Designing a minibinder against ribonuclease VapC

The surface that the binder covers on the bacterial ribonuclease VapC is formed by several helical stretches and the loops beside them, and it mixes hydrophobic side chains with polar and charged ones. The binder is a helical protein of 78 residues. All structures here are computed, and every gain, loss or tie in binding is an estimate rather than a measurement.

Target sequence: MRAVLDVNVLVSALLSRGGTPAQIVSSWLTGEFELVVSEALIAELERALEYPKVRTRIPAEDAAAYVELLREGAVAAADPPMPPRRSPDPGDDYLLALAEAQKAVLVTGDQHLLELVARFPIRTPRAFLEGLQGPSAE

Starting binder: MTAFKEFVKLVKKTKDPEELVKILKRFLKKFGGKRIYIIFFEIELERLAERGEISEEVFEALEDLLDEFLEELEEENQ

Predicted structure:
């Protein structure tokens, strides 16, 4: 199974170590699913990790190591040039395009993206994690 | 396969406490300078214990070793 994690899920994994996002990233590290990243996603993650509120909780050294971990361990894919569907936040359209091109589930807590679940394979972090832990799914 | 995945596999297969100590020390020697790996290893140990894939005794022993390792790292940097 392939998944794209939105940037807030990736950041939350470091901010709340007992939370669902942290467990999802740990599941990736143990090989329970394939994580897909792209240059646009990594660039947005790098910007998010530099925000002052995030930097007070995640030191630059840890942020850099996390980005390196993602670059080395995840499946690197090209960003498609045109998103297949617009969300109300156009900054998120690249995630939909990436997930569709890679036949991946998009994992997000963003309600705007979740409203598109009828057209795209989108799951909340909790629903995605439960899907990994529950049935013997491939 | 990542080296993290390989260490988790070894922890799940090993029931001998002395062997588990050696496995953890190898992991920490290779990755202990990057705190991010220790963070996610602790998260995974908790998940394995909750799933019953390692015993509570193994979980507590490994957690104690991680804590000792982190204390040693802080002392070396003083």

The binder meets the target mainly through its third helix, with help from its first. Each step makes one or two substitutions in the incumbent, the best design so far, and is compared with it.

The variant with Ile39 to Ala and Arg51 to Asn is a weaker predicted binder than the incumbent, here the starting design. Both positions lie in the third helix, where Ile39 rests against target Arg17 and Arg51 forms a salt bridge with target Glu32. The variant cannot be placed reliably on the target, and either the shorter side chain or the lost charge could be responsible.

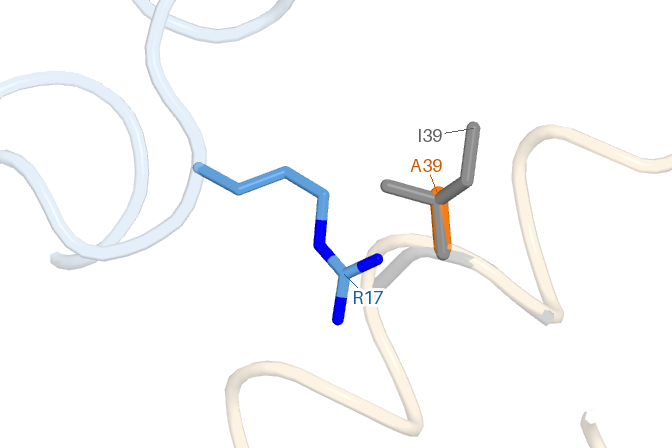
Ile39 to Ala beside target Arg17, with the old side chain in gray, the new one in orange and target residues in blue. Only one of the repeated predictions is pictured each time, with dashes for its possible hydrogen bonds; the discussion ignores those that don't recur across predictions.

If Ile39 to Phe goes ahead, the incumbent is predicted to be outperformed. The ring keeps the contact with target Arg17 and also reaches target Leu14, probably covering more hydrophobic surface. Elsewhere, binder Glu46 gains a salt bridge to Arg17, while binder Lys34 loses one to target Glu68. Phe39 is carried forward.

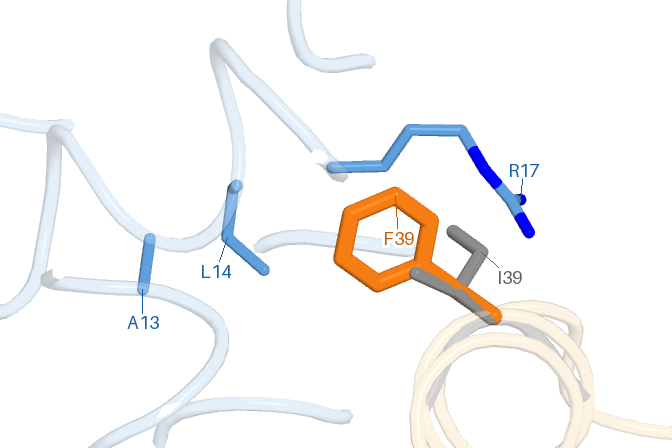
Ile39 to Phe with target Ala13, Leu14 and Arg17.

Modelling Arg47 to Tyr suggests much poorer binding. From the third helix, arginine lies against target Gln23, hydrogen bonds to Ser27 and pairs with Glu32. Tyrosine gives no dependable model of the complex, plausibly because a rigid, neutral ring cannot serve this polar cluster.

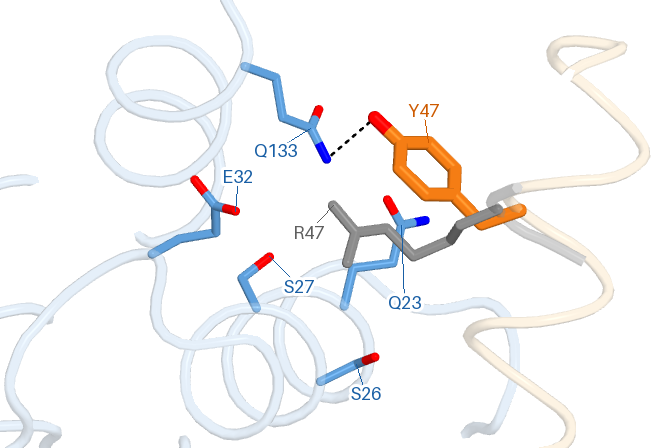
Arg47 to Tyr with target Gln23, Ser26, Ser27 and Glu32.

With Phe4 to Asn and Glu44 to Arg in place, the target is predicted to be engaged less well than by the incumbent. Phe4, in the first helix, covers target Leu29 and Thr30. Glu44, in the third, hydrogen bonds to target Ser26 and also touches Thr30. The variant's placement is uncertain, and the effects of removing a ring and reversing a charge cannot be separated.

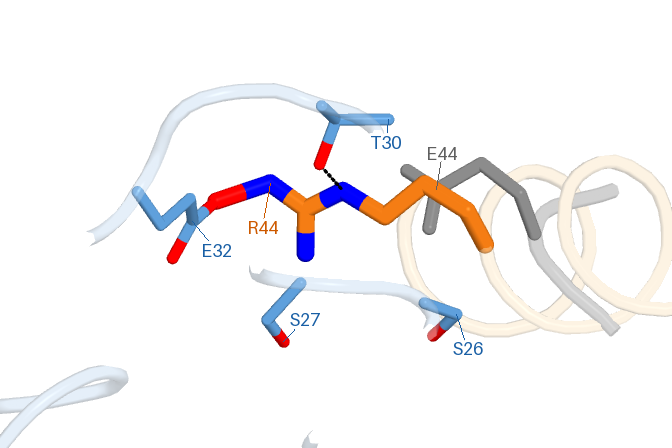
Glu44 to Arg with target Ser26, Ser27, Thr30 and Glu32.

Given Ile43 to Val, the model expects improved binding. In the incumbent, this third-helix isoleucine touches only target Arg17, whereas valine also meets Ala22 and Ser26. Binder Phe39 now reaches target Ala13 too, which suggests that having one carbon fewer lets the helix sit more snugly. Val43 joins the incumbent.

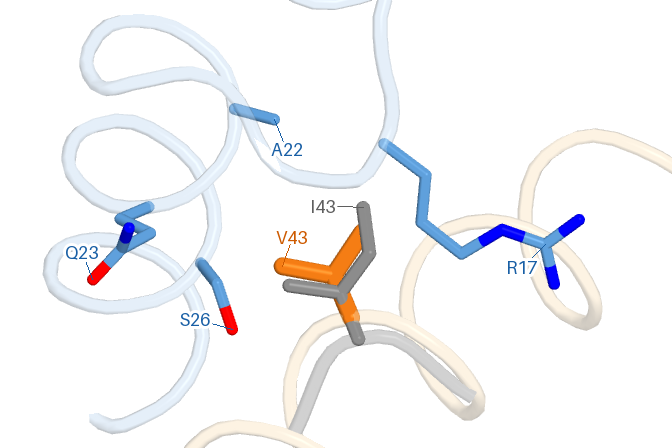
Ile43 to Val with target Arg17, Ala22, Gln23 and Ser26.

The Arg35 to Met variant is a weaker binder than the incumbent in the prediction. Near the start of the third helix, arginine lies along target Asp62 and forms a salt bridge with it. Methionine only grazes Asp62, so a long side chain without the charge appears insufficient.

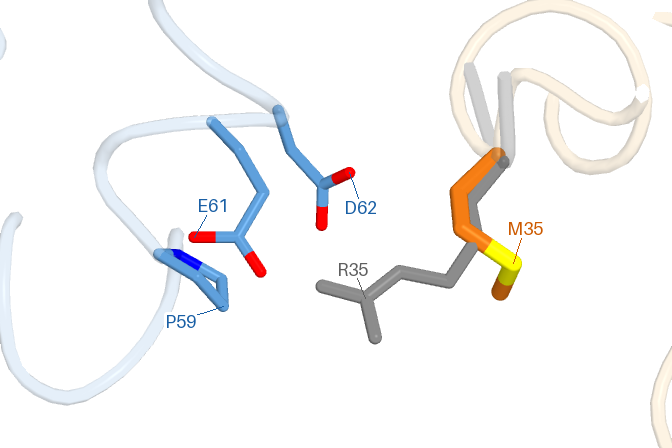
Arg35 to Met with target Pro59, Glu61 and Asp62.

If Met1 to Trp is made, the incumbent is expected to remain the better binder. At the binder's N-terminus, methionine touches target Trp28 and Leu29. Tryptophan keeps Leu29 but trades Trp28 for Leu69 and Gly73, and these contacts offer no clear reason for the decline.

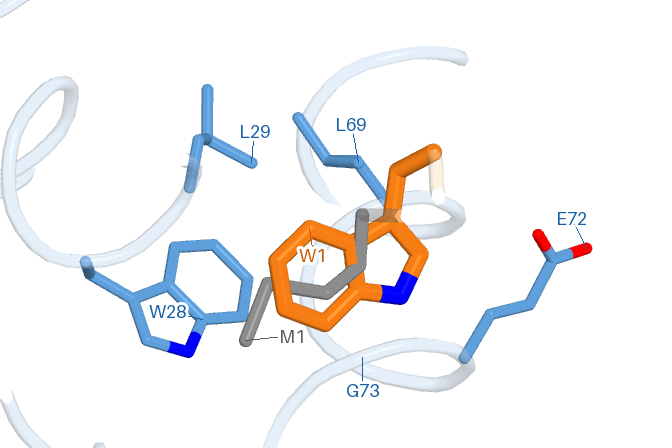
Met1 to Trp with target Trp28, Leu29, Leu69 and Gly73.

Modelling Lys5 to Glu together with Glu42 to Met suggests better binding. Position 5, in the first helix, touches target Thr30 with either charge. Position 42, in the third, gives up a salt bridge to target Arg17 but still lies against it. Binder Thr2 gains a hydrogen bond to the backbone of target Leu29, and binder Phe4 reaches target Leu69. The first helix may be better seated, but neither substitution can be credited alone. Both are carried forward.

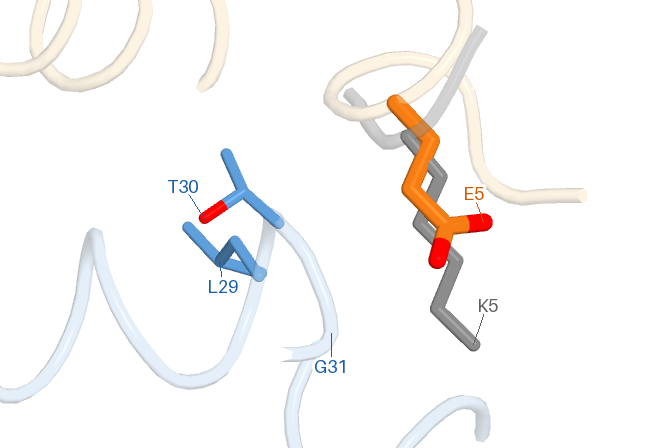
Lys5 to Glu with target Leu29, Thr30 and Gly31.

With Ile36 to Val in place, the modelled target is engaged less well than by the incumbent. This third-helix isoleucine fits against target Leu14, Ala65 and Tyr66. Valine keeps the latter two but meets Asp62 instead of Leu14, and binder Phe4 loses target Leu69. The trimming that helps at position 43 seems here to leave a hydrophobic patch underfilled.

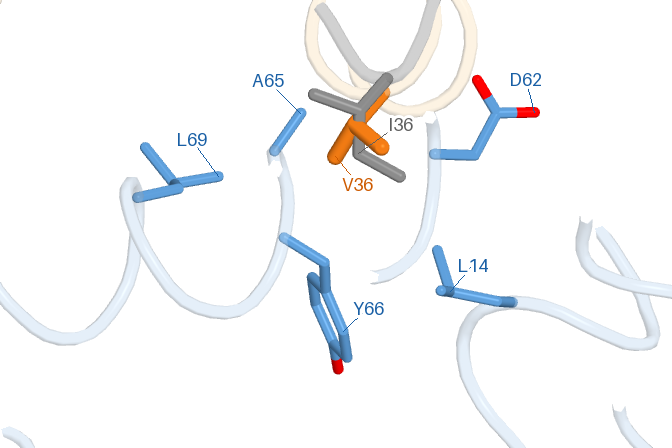
Ile36 to Val with target Leu14, Asp62, Ala65 and Tyr66.

Given Phe4 to Leu, the model expects diminished binding. The ring spans target Leu29 and Leu69, while leucine touches Leu29 and Thr30. The smaller side chain is still hydrophobic but apparently cannot bridge the two target leucines.

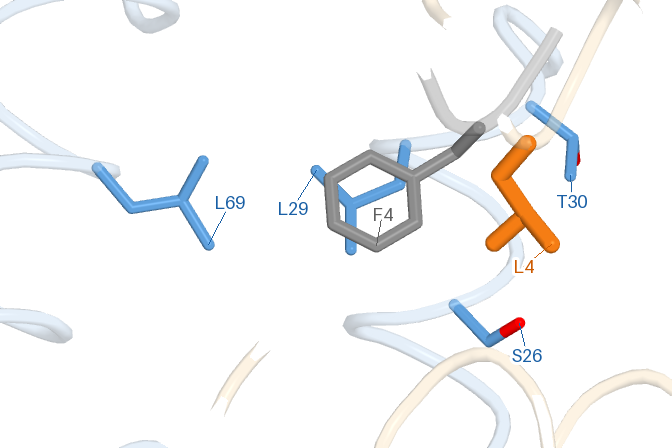
Phe4 to Leu with target Leu29, Thr30 and Leu69.

The Tyr37 to Lys variant is predicted to be a far weaker binder than the incumbent. Tyrosine, in the third helix, rests on target Leu69, which lysine hardly reaches. Binder Phe4 loses Leu69 as well. A few contacts appear elsewhere, but they seem a poor exchange for aromatic cover over this leucine.

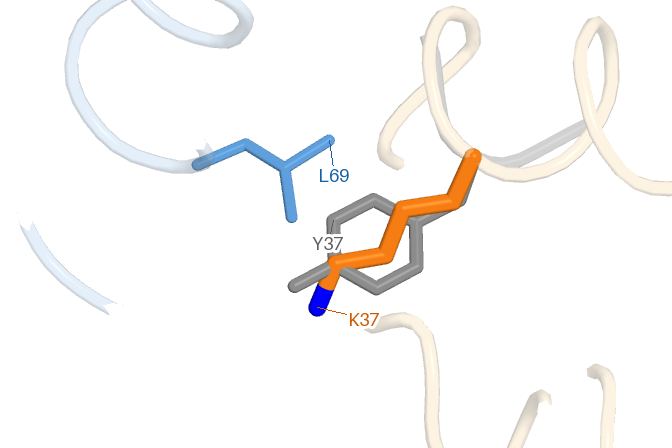
Tyr37 to Lys beside target Leu69.

If Glu44 to His goes ahead, the incumbent is expected to be the better binder by a wide margin. Histidine still touches target Thr30 but loses the hydrogen bond to Ser26, and the bond from binder Thr2 to the backbone of target Leu29 also disappears. Glutamate's reach and its ability to accept a hydrogen bond probably matter here.

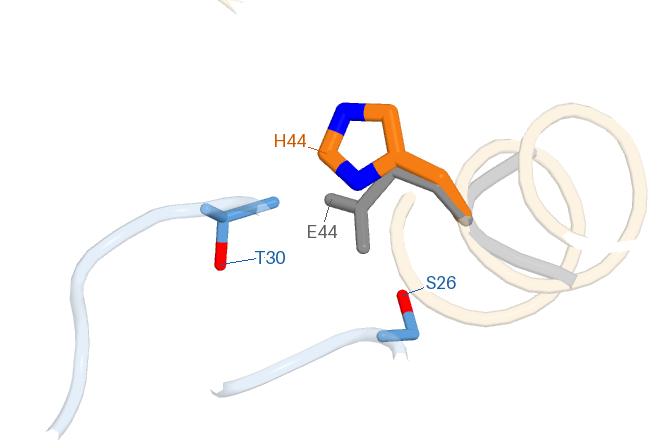
Glu44 to His with target Ser26 and Thr30.

Modelling Glu46 to Phe together with Asn77 to His suggests poorer binding. Phenylalanine, in the third helix, keeps contact with target Arg17 but cannot form glutamate's salt bridge. In the fourth helix, histidine hydrogen bonds to target Glu61, which asparagine only brushes. Binder Phe4 also loses target Leu69. The missing salt bridge is a plausible cause, though the pairing leaves that open.

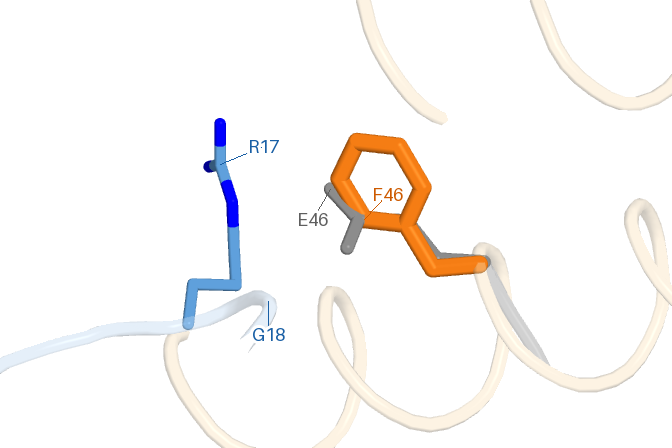
Glu46 to Phe with target Arg17 and Gly18.

With Glu46 to Asp in place, the target is predicted to be engaged better than by the incumbent. Aspartate no longer lies along target Arg17 but keeps the salt bridge, and binder Glu63, in the fourth helix, forms another with the same arginine. The shorter acid may hold Arg17 where both can reach it. Asp46 joins the incumbent.

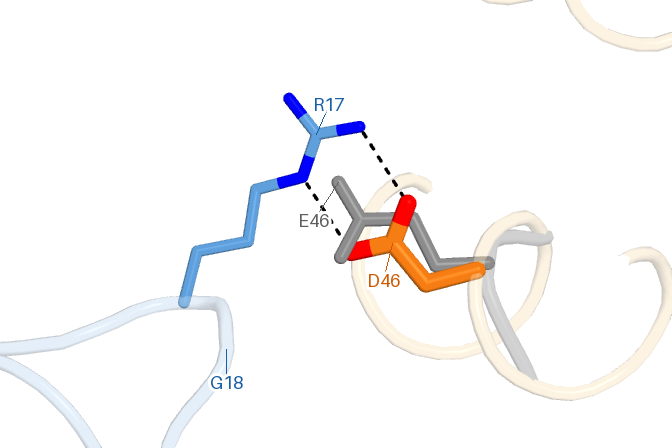
Glu46 to Asp with target Arg17 and Gly18.

Given Asn77 to Ser, the model expects essentially unaltered binding. Asparagine makes only a glancing contact with target Glu61 and serine makes no lasting one, so there seems little to lose. The incumbent keeps Asn77.

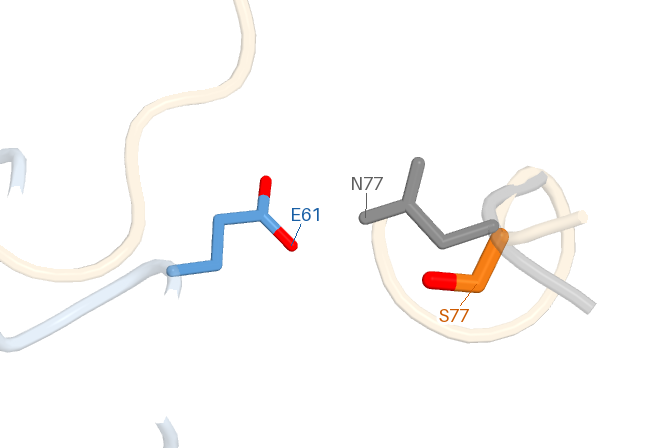
Asn77 to Ser near target Glu61.

The variant with Ile23 to Glu and Glu63 to Met is about level with the incumbent in predicted binding. Position 23, in the second helix, has no steady contact with the target in either form. Met63 gives up the salt bridge and only skims target Arg17. Unless the two substitutions offset each other, that bridge contributes little, which cautions against using it to explain the gain from Asp46. Neither is kept.

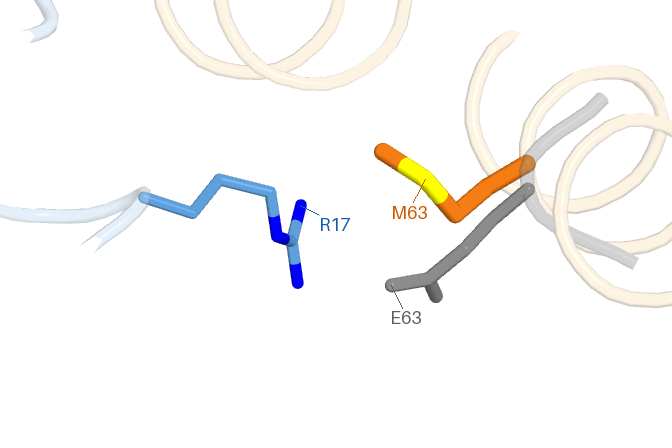
Glu63 to Met near target Arg17.

If Val43 to Asp is made, the incumbent is predicted to stay far ahead. Valine nestles among target Arg17, Ala22 and Ser26, while aspartate yields no trustworthy bound arrangement. Despite the nearby arginine, burying a charge in this close-fitting spot is probably costly.

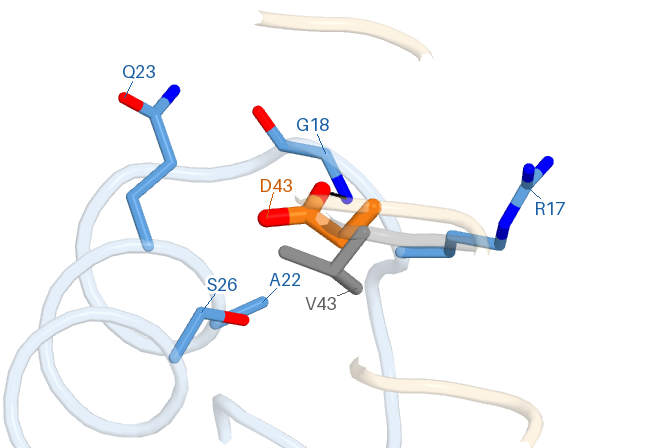
Val43 to Asp with target Arg17, Ala22, Gln23 and Ser26.

Modelling Arg35 to Glu suggests much poorer binding. The salt bridge with target Asp62 gives way to two negative charges close together. Neutral methionine causes a smaller predicted loss, consistent with repulsion adding to the cost of the missing bridge.

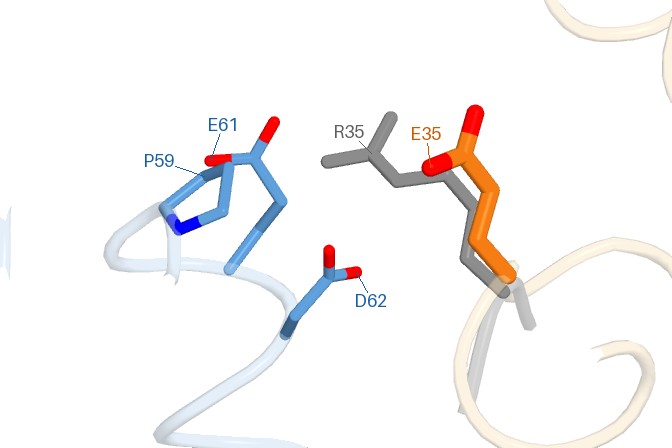
Arg35 to Glu with target Pro59, Glu61 and Asp62.

With Glu5 to Thr and Arg47 to Leu in place, the target is predicted to be engaged far less well than by the incumbent. Threonine keeps the contact with target Thr30 and adds a hydrogen bond to its backbone. Leucine retains target Gln23 but loses the hydrogen bond to Ser27 and the salt bridge to Glu32. Position 47 is the likelier cause, given the result with tyrosine, although neither substitution is tested alone.

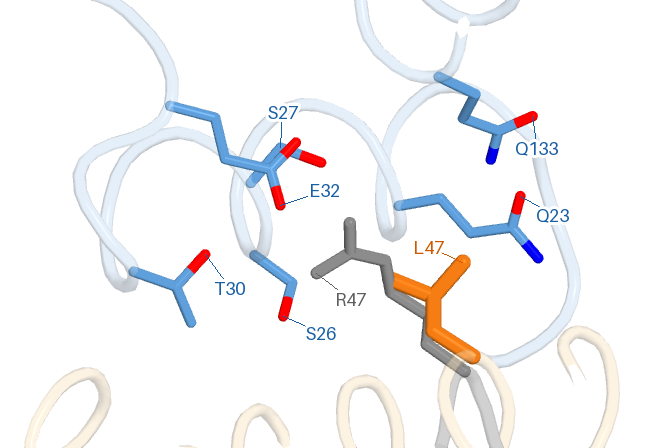
Arg47 to Leu with target Gln23, Ser27 and Glu32.

The best design overall carries Lys5 to Glu, Ile39 to Phe, Glu42 to Met, Ile43 to Val and Glu46 to Asp. It is predicted to bind far better than the starting design, with a confidently modelled interface.

Final binder: MTAFEEFVKLVKKTKDPEELVKILKRFLKKFGGKRIYIFFFMVELDRLAERGEISEEVFEALEDLLDEFLEELEEENQ

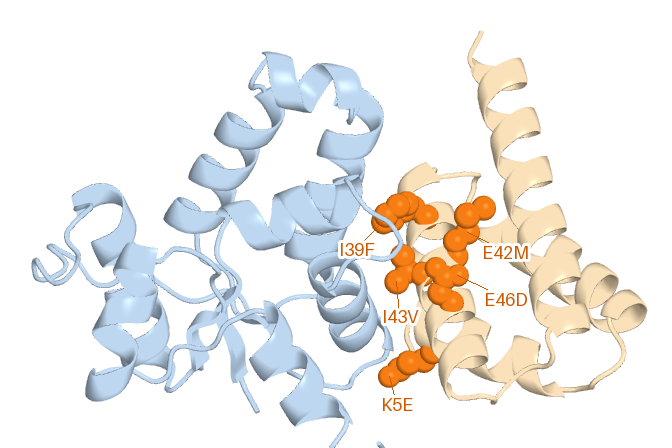
The whole final complex, with the target in pale blue, the binder in pale orange and the side chains that differ from the start as orange spheres.

The predictions favor a third helix whose hydrophobic side chains are sized to their sites: Ile36 against target Leu14, Ala65 and Tyr66, Tyr37 over Leu69, Phe39 across Ala13, Leu14 and Arg17, and the smaller Val43 beside Ala22 and Ser26. Binder Phe40, never varied, lies against target Leu14, Val25, Leu29 and Tyr66. From the first helix, the ring of Phe4 is preferred for spanning target Leu29 and Leu69.

Around this core, the predictions favor matched polar partners: binder Arg35 for target Asp62, Glu44 for Ser26, Asp46 for Arg17, and Arg47 for Ser27 and Glu32. Binder positions 23, 63 and 77 appear more tolerant. The changes to avoid, by these estimates, are shrinking positions 4 or 36, adding bulk at position 1, putting lysine at 37, aspartate at 43 or histidine at 44, and removing the positive charge at 35 or 47.